The binder covers a surface where helices meet strands in a cyclic nucleotide-binding domain-containing protein from Syntrophobacteraceae. This surface has a hydrophobic center with charged side chains around its rim. All structures here are models, and every effect on binding is predicted from them rather than measured.

The target sequence, which may be one domain of the protein, is: MYILQTDLFRDLDNQIIRRFMDESEKVTFEADTILFREGDPAEYFYVFLKGQVKLSLEEGSFVAYLVSKPGEVFGWSSLLERSAYSATATSLSETRAVRIPGAKMREILESQPESAMRFYRRLAKTLGARLLKAYEAVTSVSRAHSAESHGTGQILSMDLPH

The starting binder, a 78-residue miniprotein, is: MSKKSFYFLLFLFTQEYLGDDDEDLEAALDWIEEEWDDDDDEELDEEEMNEILDEFFRNNPFLRRRGLNKSTFLDFVR

Predicted starting complex, target first:
Amino acid sequence: MYILQTDLFRDLDNQIIRRFMDESEKVTFEADTILFREGDPAEYFYVFLKGQVKLSLEEGSFVAYLVSKPGEVFGWSSLLERSAYSATATSLSETRAVRIPGAKMREILESQPESAMRFYRRLAKTLGARLLKAYEAVTSVSRAHSAESHGTGQILSMDLPH
Amino acid sequence: MSKKSFYFLLFLFTQEYLGDDDEDLEAALDWIEEEWDDDDDEELDEEEMNEILDEFFRNNPFLRRRGLNKSTFLDFVR
Repeated sequence: MYILQTDLFRDLDNQIIRRFMDESEKVTFEADTILFREGDPAEYFYVFLKGQVKLSLEEGSFVAYLVSKPGEVFGWSSLLERSAYSATATSLSETRAVRIPGAKMREILESQPESAMRFYRRLAKTLGARLLKAYEAVTSVSRAHSAESHGTGQILSMDLPH
Repeated sequence: MSKKSFYFLLFLFTQEYLGDDDEDLEAALDWIEEEWDDDDDEELDEEEMNEILDEFFRNNPFLRRRGLNKSTFLDFVR
């Protein structure tokens, strides 16, 4: 799936990629840095280069996804008008990424609808794969809680993934 | 071509031609990330791009074994 996740840009005209990059900034975050918080105005789209980023909910109580493969994207809410980030992004190690203003990406994509359709189709595939991984995490917690309850009676402390 | 665009396209090019869990991929991407500085509004002319590409393939010789070279990259970005 690594190649499929990096395919987000593969089928775009290189002129569109150049326009994205003209608006972009390469950024470095030290370990344990919050890149953005759940609920913050979603201003930037991020492309991961190196390091490790945790996407989490509930102040880190639930890890939804771990971004660790070069070319993975996060902060996709910035492509939606007037939206907020749906998760908190935290660096777990020194992290390097490219960030692109979501508003500029929208403008560029709107100017070329066929390319926009391919881009959003691939983004939907990426998000769908992450959703499946989040389901797996939830299912694993639920099975562990169920096993503990049935095996030893009640264990109320098993209800939170802190 | 802007320096940011050049390095990002080289990054994408390298990923497209290498497989998952590839040590060669990691080494090549590390080289790109280390050569790509934070101040990237500069434009690169053809000679500058060729110099960087020569260094890239010299420092990552395994790419040539995969059939990748300067010409392949230039075709990719066309």

The binder's first helix lays F8, L9, F11 and L12 across a patch formed by target F9, I17, M21, V47, L49 and P70. Its second helix presents D30 and E33 to target K50, K26 and R96, while W36, in the following loop, rests against target M21, K26, L49 and V98. Each candidate carries one or more swaps in the binder and is compared with the parent sequence, the best design up to that point.

The first candidate, L29E, is predicted to bind about as strongly as the parent. In the second helix, L29 lies against target P70, and glutamate keeps that contact, presumably through the nonpolar stem of its side chain. Binder E33 loses some of its contact with target K26 at no evident cost. The parent stays as it is.

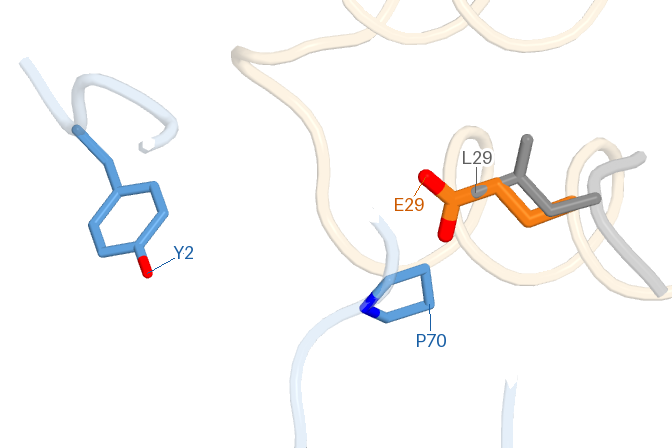
The L29E swap near target Y2 and P70, with the old side chain in gray, the new one in orange and target residues in blue. Only one of the repeated predictions is pictured each time, with dashes for its possible hydrogen bonds; some don't hold up in repeat predictions, and the text doesn't count them.

Judged against the parent, the F8V variant's predicted hold on the target is far looser. The ring of F8 spans target F9, I17, M21 and V47, whereas valine reaches only M21. Binder K4, F11 and Q15 also lose contacts. The small side chain probably leaves a hydrophobic hollow unfilled and the first helix less well seated, so F8 is retained.

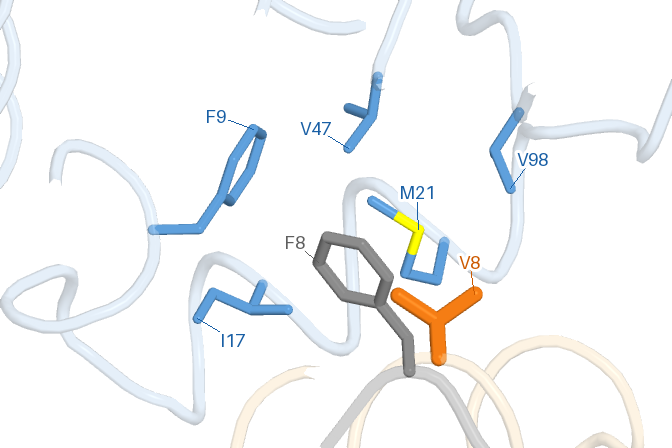
The F8V swap among target F9, I17, M21, V47 and V98.

With K4Y, F8Y, L12K and E33R together, computed affinity falls sharply. The model cannot place this candidate reliably, so its contacts are unknown. The swaps bring a hydroxyl and a charge to the hydrophobic patch and put arginine where glutamate paired with target K26 and R96. Any of these could be costly, and the set is discarded.

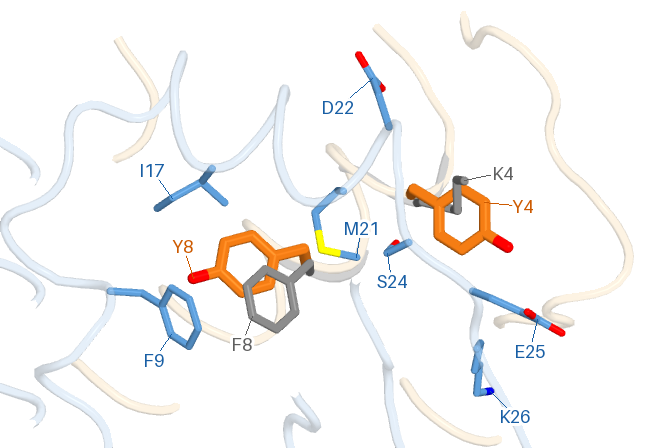
The F8Y and K4Y swaps, overlaid on the parent's pose, near target F9, I17, M21 and S24.

In the E33D variant, the binder's modelled hold is stronger. E33 forms salt bridges with target K26 and R96 and touches L49. Aspartate, shorter by one methylene, keeps R96 but pairs with K50 in place of K26. The same charge on a shorter stem appears to fit this basic cluster better. This candidate becomes the parent sequence.

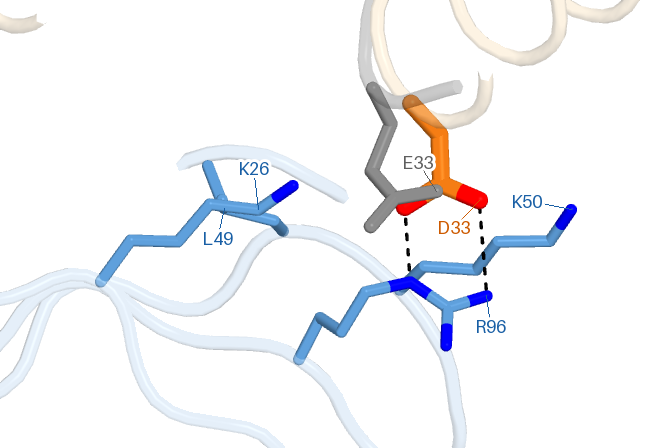
The E33D swap beside target K26, L49, K50 and R96.

The L12F variant is expected to bind less strongly. In the current parent, L12 of the first helix touches both F9 and I17 of the target, but phenylalanine keeps only F9. Binder D33 also turns from target K50 to K26. A flat ring seems to match this site less well than branched leucine, despite its greater size, and the swap is dropped.

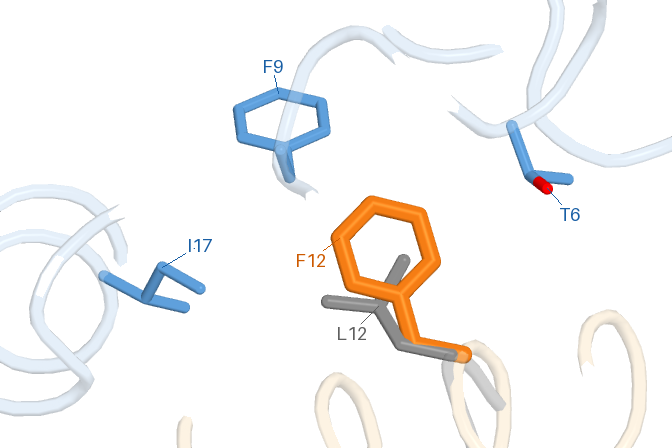
The L12F swap near target T6, F9 and I17.

Compared with the parent, the L12V variant's predicted hold is much looser. Valine makes no lasting contact with the target, giving up both F9 and I17, and binder D33 again trades target K50 for K26. Together with the phenylalanine result, this suggests that position 12 needs both the reach and the shape of leucine, which remains in place.

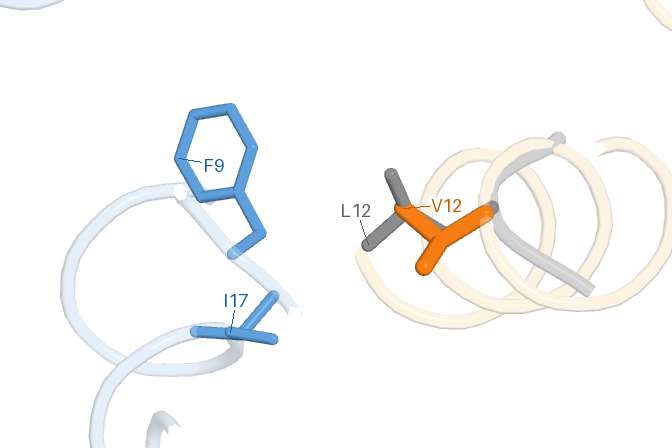
The L12V swap facing target F9 and I17.

The next candidate combines K4R, L12F, F76I and R78M, and its computed affinity decreases greatly. Arginine preserves the hydrogen bonds from position 4 to the backbone of target M21, D22 and S24 but no longer nestles against M21. F12 touches target T6 and F9 and again misses I17. Near the binder's C terminus, I76 keeps a backbone bond to target N14, and position 78 stays marginal. L12F is unfavorable alone, but the further loss cannot be assigned to one swap. None is kept.

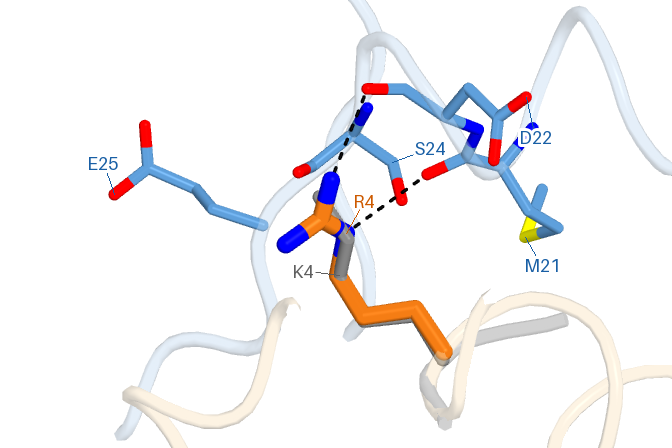
The K4R swap beside target M21, D22, S24 and E25.

In the variant with S5N, F8H, L12Y and V77S, the modelled hold is far weaker. The binder shifts on the target. N5 loses serine's contact with target R18, H8 leaves target F9, I17 and V47 for M21 and S24, and S77 lacks the backbone bond to target N14. Y12 reaches more widely than leucine, as far as target F20 and S24, but these new contacts evidently do not make up for the disturbance. The parent is unchanged.

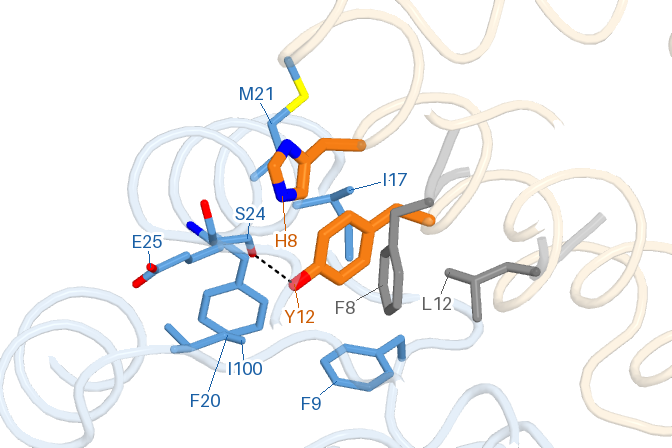
The F8H and L12Y swaps among target F9, I17, F20, M21 and S24.

The F11Y variant is predicted to bind much less strongly. F11, in the first helix, fits against target L49, P70 and G71. Tyrosine gains a hydrogen bond to the L49 backbone but loses G71, while binder L12 and D33 lose target I17 and K50, respectively. Making room for the hydroxyl may displace a closely fitted ring at a cost that the new bond cannot repay. F11 stays.

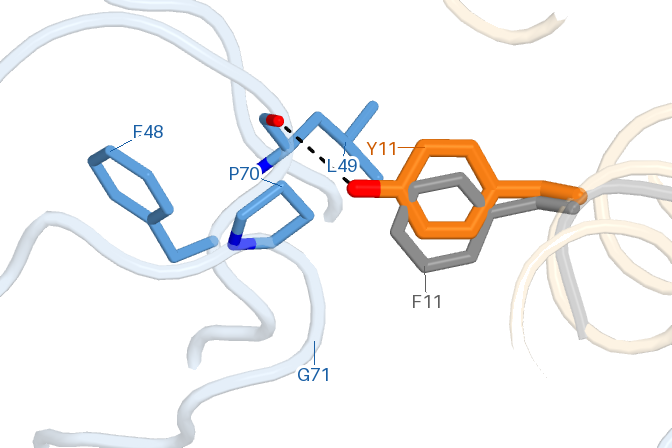
The F11Y swap beside target F48, L49, P70 and G71.

With S2T, K4D, F11Y and R78K, the expected hold is far looser than the parent's. Y11 makes the same exchange of contacts as before. T2 loses the hydrogen bond to target D22, D4 only grazes the backbone stretch that lysine bonds to, and K78 remains peripheral. F11Y alone causes a large predicted loss, so this rejected candidate says little about the other swaps.

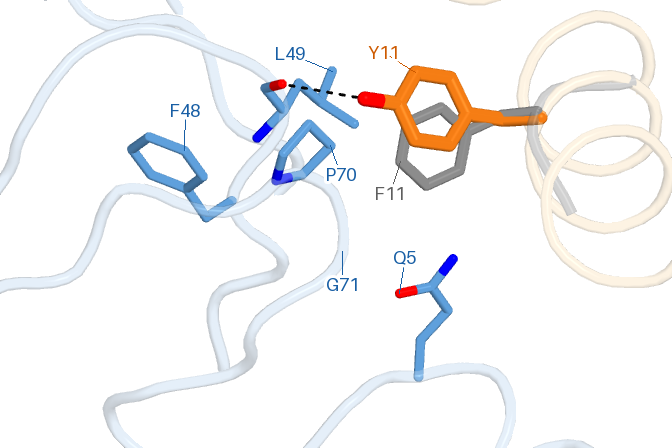
The F11Y swap near target Q5, F48, L49, P70 and G71.

The K4L variant's computed affinity is roughly maintained. Leucine cannot make lysine's hydrogen bonds to the target backbone, but it lies against target M21, S24 and E25. Binder S2, S5 and W36 lose contacts, while D40 gains a bond to the backbone of target K26. These changes appear to balance, suggesting that position 4 need not be charged. With no clear gain, the parent keeps K4.

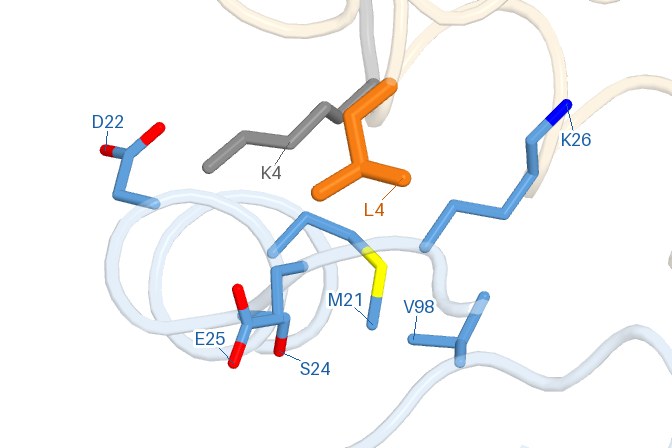
The K4L swap near target M21, D22, S24, E25 and K26.

In the variant carrying G19V, L29E, D33I and D38Q, the predicted hold is much weaker, and the binder sits differently. I33 touches target L49 but cannot form salt bridges with K50 and R96. Q38 gives up the parent's salt bridge to target K26 and hydrogen bond to T28. V19 stays clear of the target, and E29 still meets P70. Since L29E was tolerated alone, removing acids from the basic cluster is a plausible cause, though not an isolated one. The set is discarded.

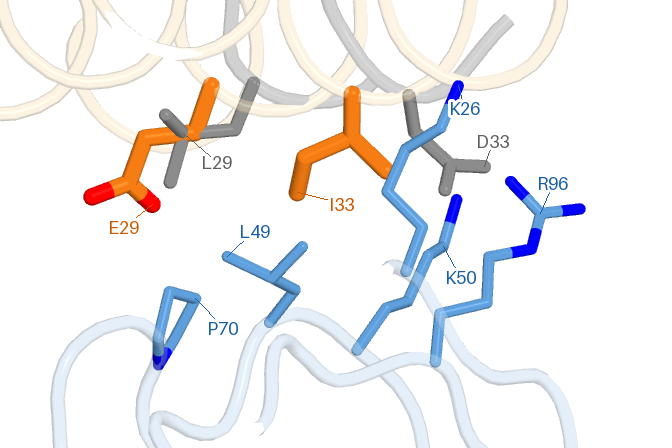
The D33I and L29E swaps near target K26, L49, K50, P70 and R96.

The candidate with S2K, E16R, M49E and R78Q is predicted to bind about as strongly as the parent. K2 replaces a hydrogen bond to target D22 with a salt bridge. R16 loses glutamate's salt bridge to target R10 and puts a like charge beside it. Position 49 stays off the interface, and Q78 only brushes target N14. Either a gain offsets a loss or these rim charges matter little. The parent stands.

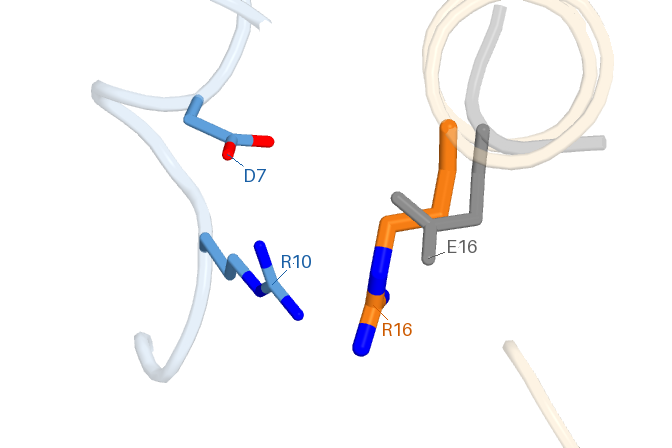
The E16R swap near target D7 and R10.

Judged against the parent, a variant with K4V, F8P, Q15H and D20F has a far looser computed hold. No dependable placement emerges, so there are no new contacts to compare. Proline removes the ring at position 8 and tends to disrupt a helix, making it a likely contributor, but K4 and Q15, which both bond to the target backbone, are replaced too. Nothing is carried forward.

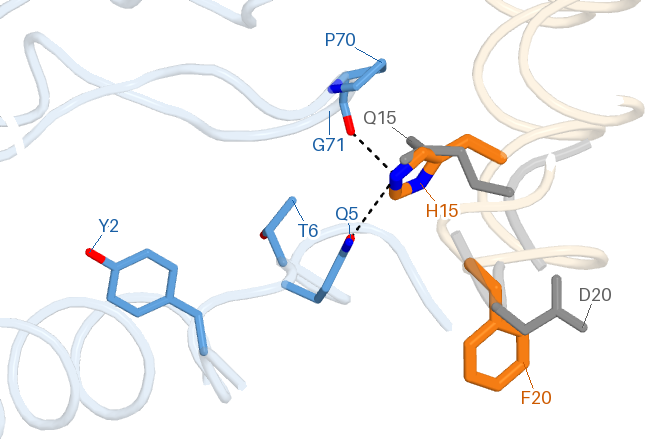
The Q15H and D20F swaps near target Y2, Q5, T6, P70 and G71.

The D30Y variant's predicted affinity decreases. Tyrosine lies against target K50 and P70 but loses the salt bridge from D30 to K50. Binder D33 also abandons that lysine for target K26, leaving K50 without either acidic partner. At this spot on the second helix, charge pairing seems more valuable than added nonpolar contact, and D30 is retained.

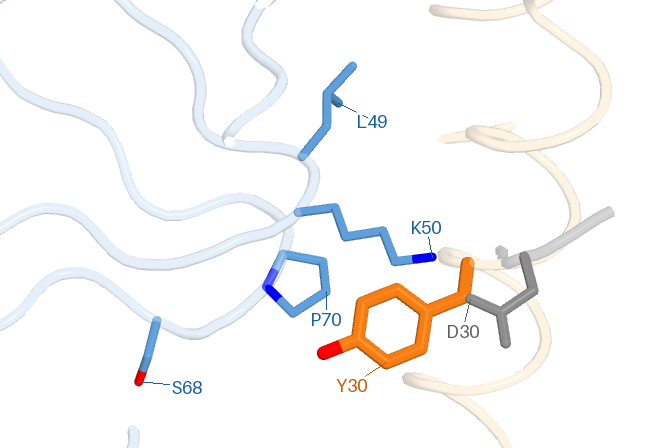
The D30Y swap beside target L49, K50, S68 and P70.

In the variant with L9F, D22L, E26Y and V77I, the modelled hold is stronger. Binder L9 touches only target I17, whereas the new ring also covers N14 and R18. In the second helix, acids that had no stable target contact give way to L22, against target Y2, and Y26, against target P70. I77 keeps a backbone bond to target N14 and adds one to R18. A wider buried surface could explain the gain, although no swap can be credited separately. All four enter the parent sequence.

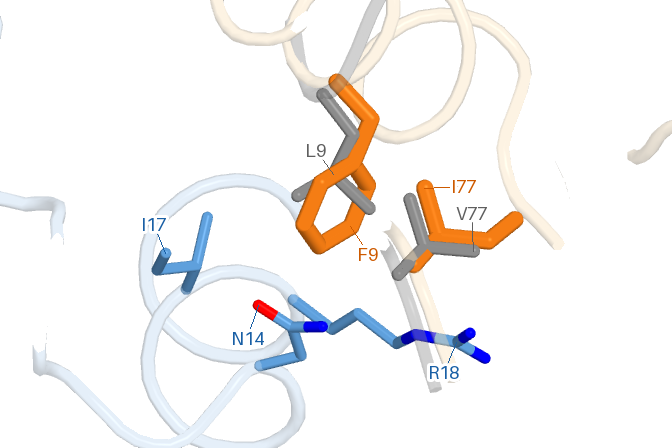
The L9F and V77I swaps beside target N14, I17 and R18.

The candidate with F8L, D20A, F76D and I77T is expected to bind far less strongly. Its position on the target is too uncertain to define contacts. Leucine is smaller than the ring at position 8, and polar residues replace hydrophobic ones in the C-terminal helix that bonds to target N14 and R18. The interface, the binder's own fold or both might suffer. The swaps are dropped.

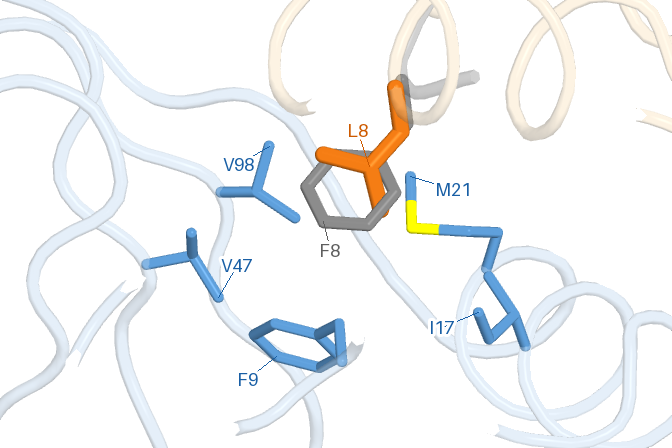
The F8L swap among target F9, I17, M21, V47 and V98.

Relative to the parent, the G19H variant's predicted hold is neither firmer nor looser. Glycine, in the loop after the first helix, only skims target Y2, while histidine rests against both Y2 and L4. The added contact does not explain the flat result, though this end of the target may be too mobile to offer much. G19 stays.

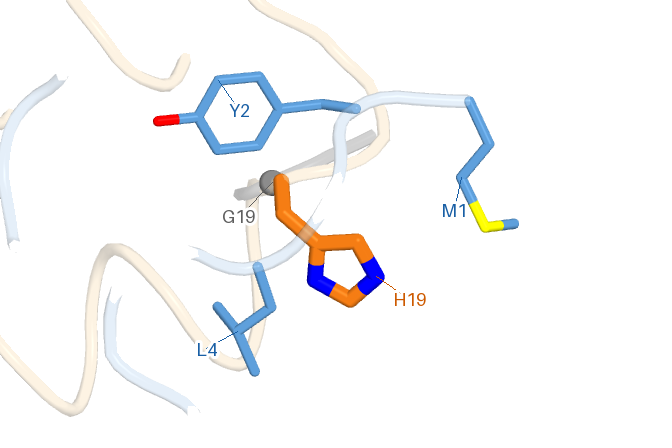
The G19H swap near target M1, Y2 and L4.

The Q15R variant's computed affinity is about the same as the parent's. Q15, in the first helix, touches target T6 and bonds to the P70 backbone. Arginine bonds to T6 instead and lies along P70 and G71, while binder S2, L12 and D38 each lose a contact. One long polar side chain apparently serves as well as the other, and the swap is not adopted.

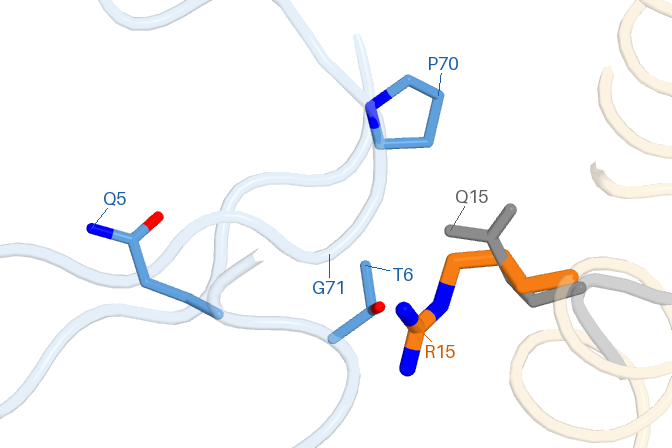
The Q15R swap near target Q5, T6, P70 and G71.

The best design overall carries E33D together with L9F, D22L, E26Y and V77I. Its interface is modelled with confidence, and it is predicted to bind far more strongly than the starting binder.

Its sequence is: MSKKSFYFFLFLFTQEYLGDDLEDLYAALDWIDEEWDDDDDEELDEEEMNEILDEFFRNNPFLRRRGLNKSTFLDFIR

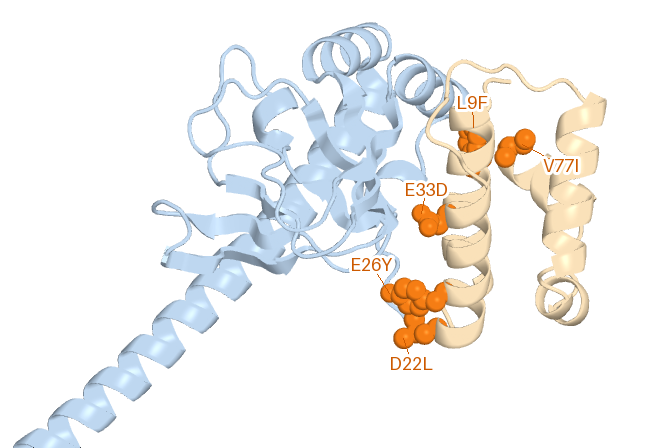
The final complex, with the target in pale blue, the binder in pale orange and the side chains that differ from the start as orange spheres.

For this target, the predictions favor a closely fitted hydrophobic face on the binder's first helix. Position 8 suits a phenylalanine spanning target F9, I17, M21 and V47, position 11 a phenylalanine against target L49, P70 and G71, and position 12 a leucine reaching target F9 and I17. They disfavor shrinking positions 8 or 12 to valine, putting a ring at 12 or adding a hydroxyl at 11, even when that makes a hydrogen bond. W36 also covers the patch, but its importance is untested.

Beside this core, the predictions favor acids facing the target's basic cluster: aspartate at 30 for K50, and aspartate over glutamate at 33 for K50 and R96. Binder D38 pairs with target K26, and designs that trade these acids for uncharged or basic residues fare worse, though only position 30 shows this in isolation. Larger hydrophobic surfaces at binder positions 9, 22, 26 and 77 are favored as a group. Positions 4, 15, 19 and 29 each tolerate a different side chain with no predicted gain, a reminder that a new contact need not improve a design.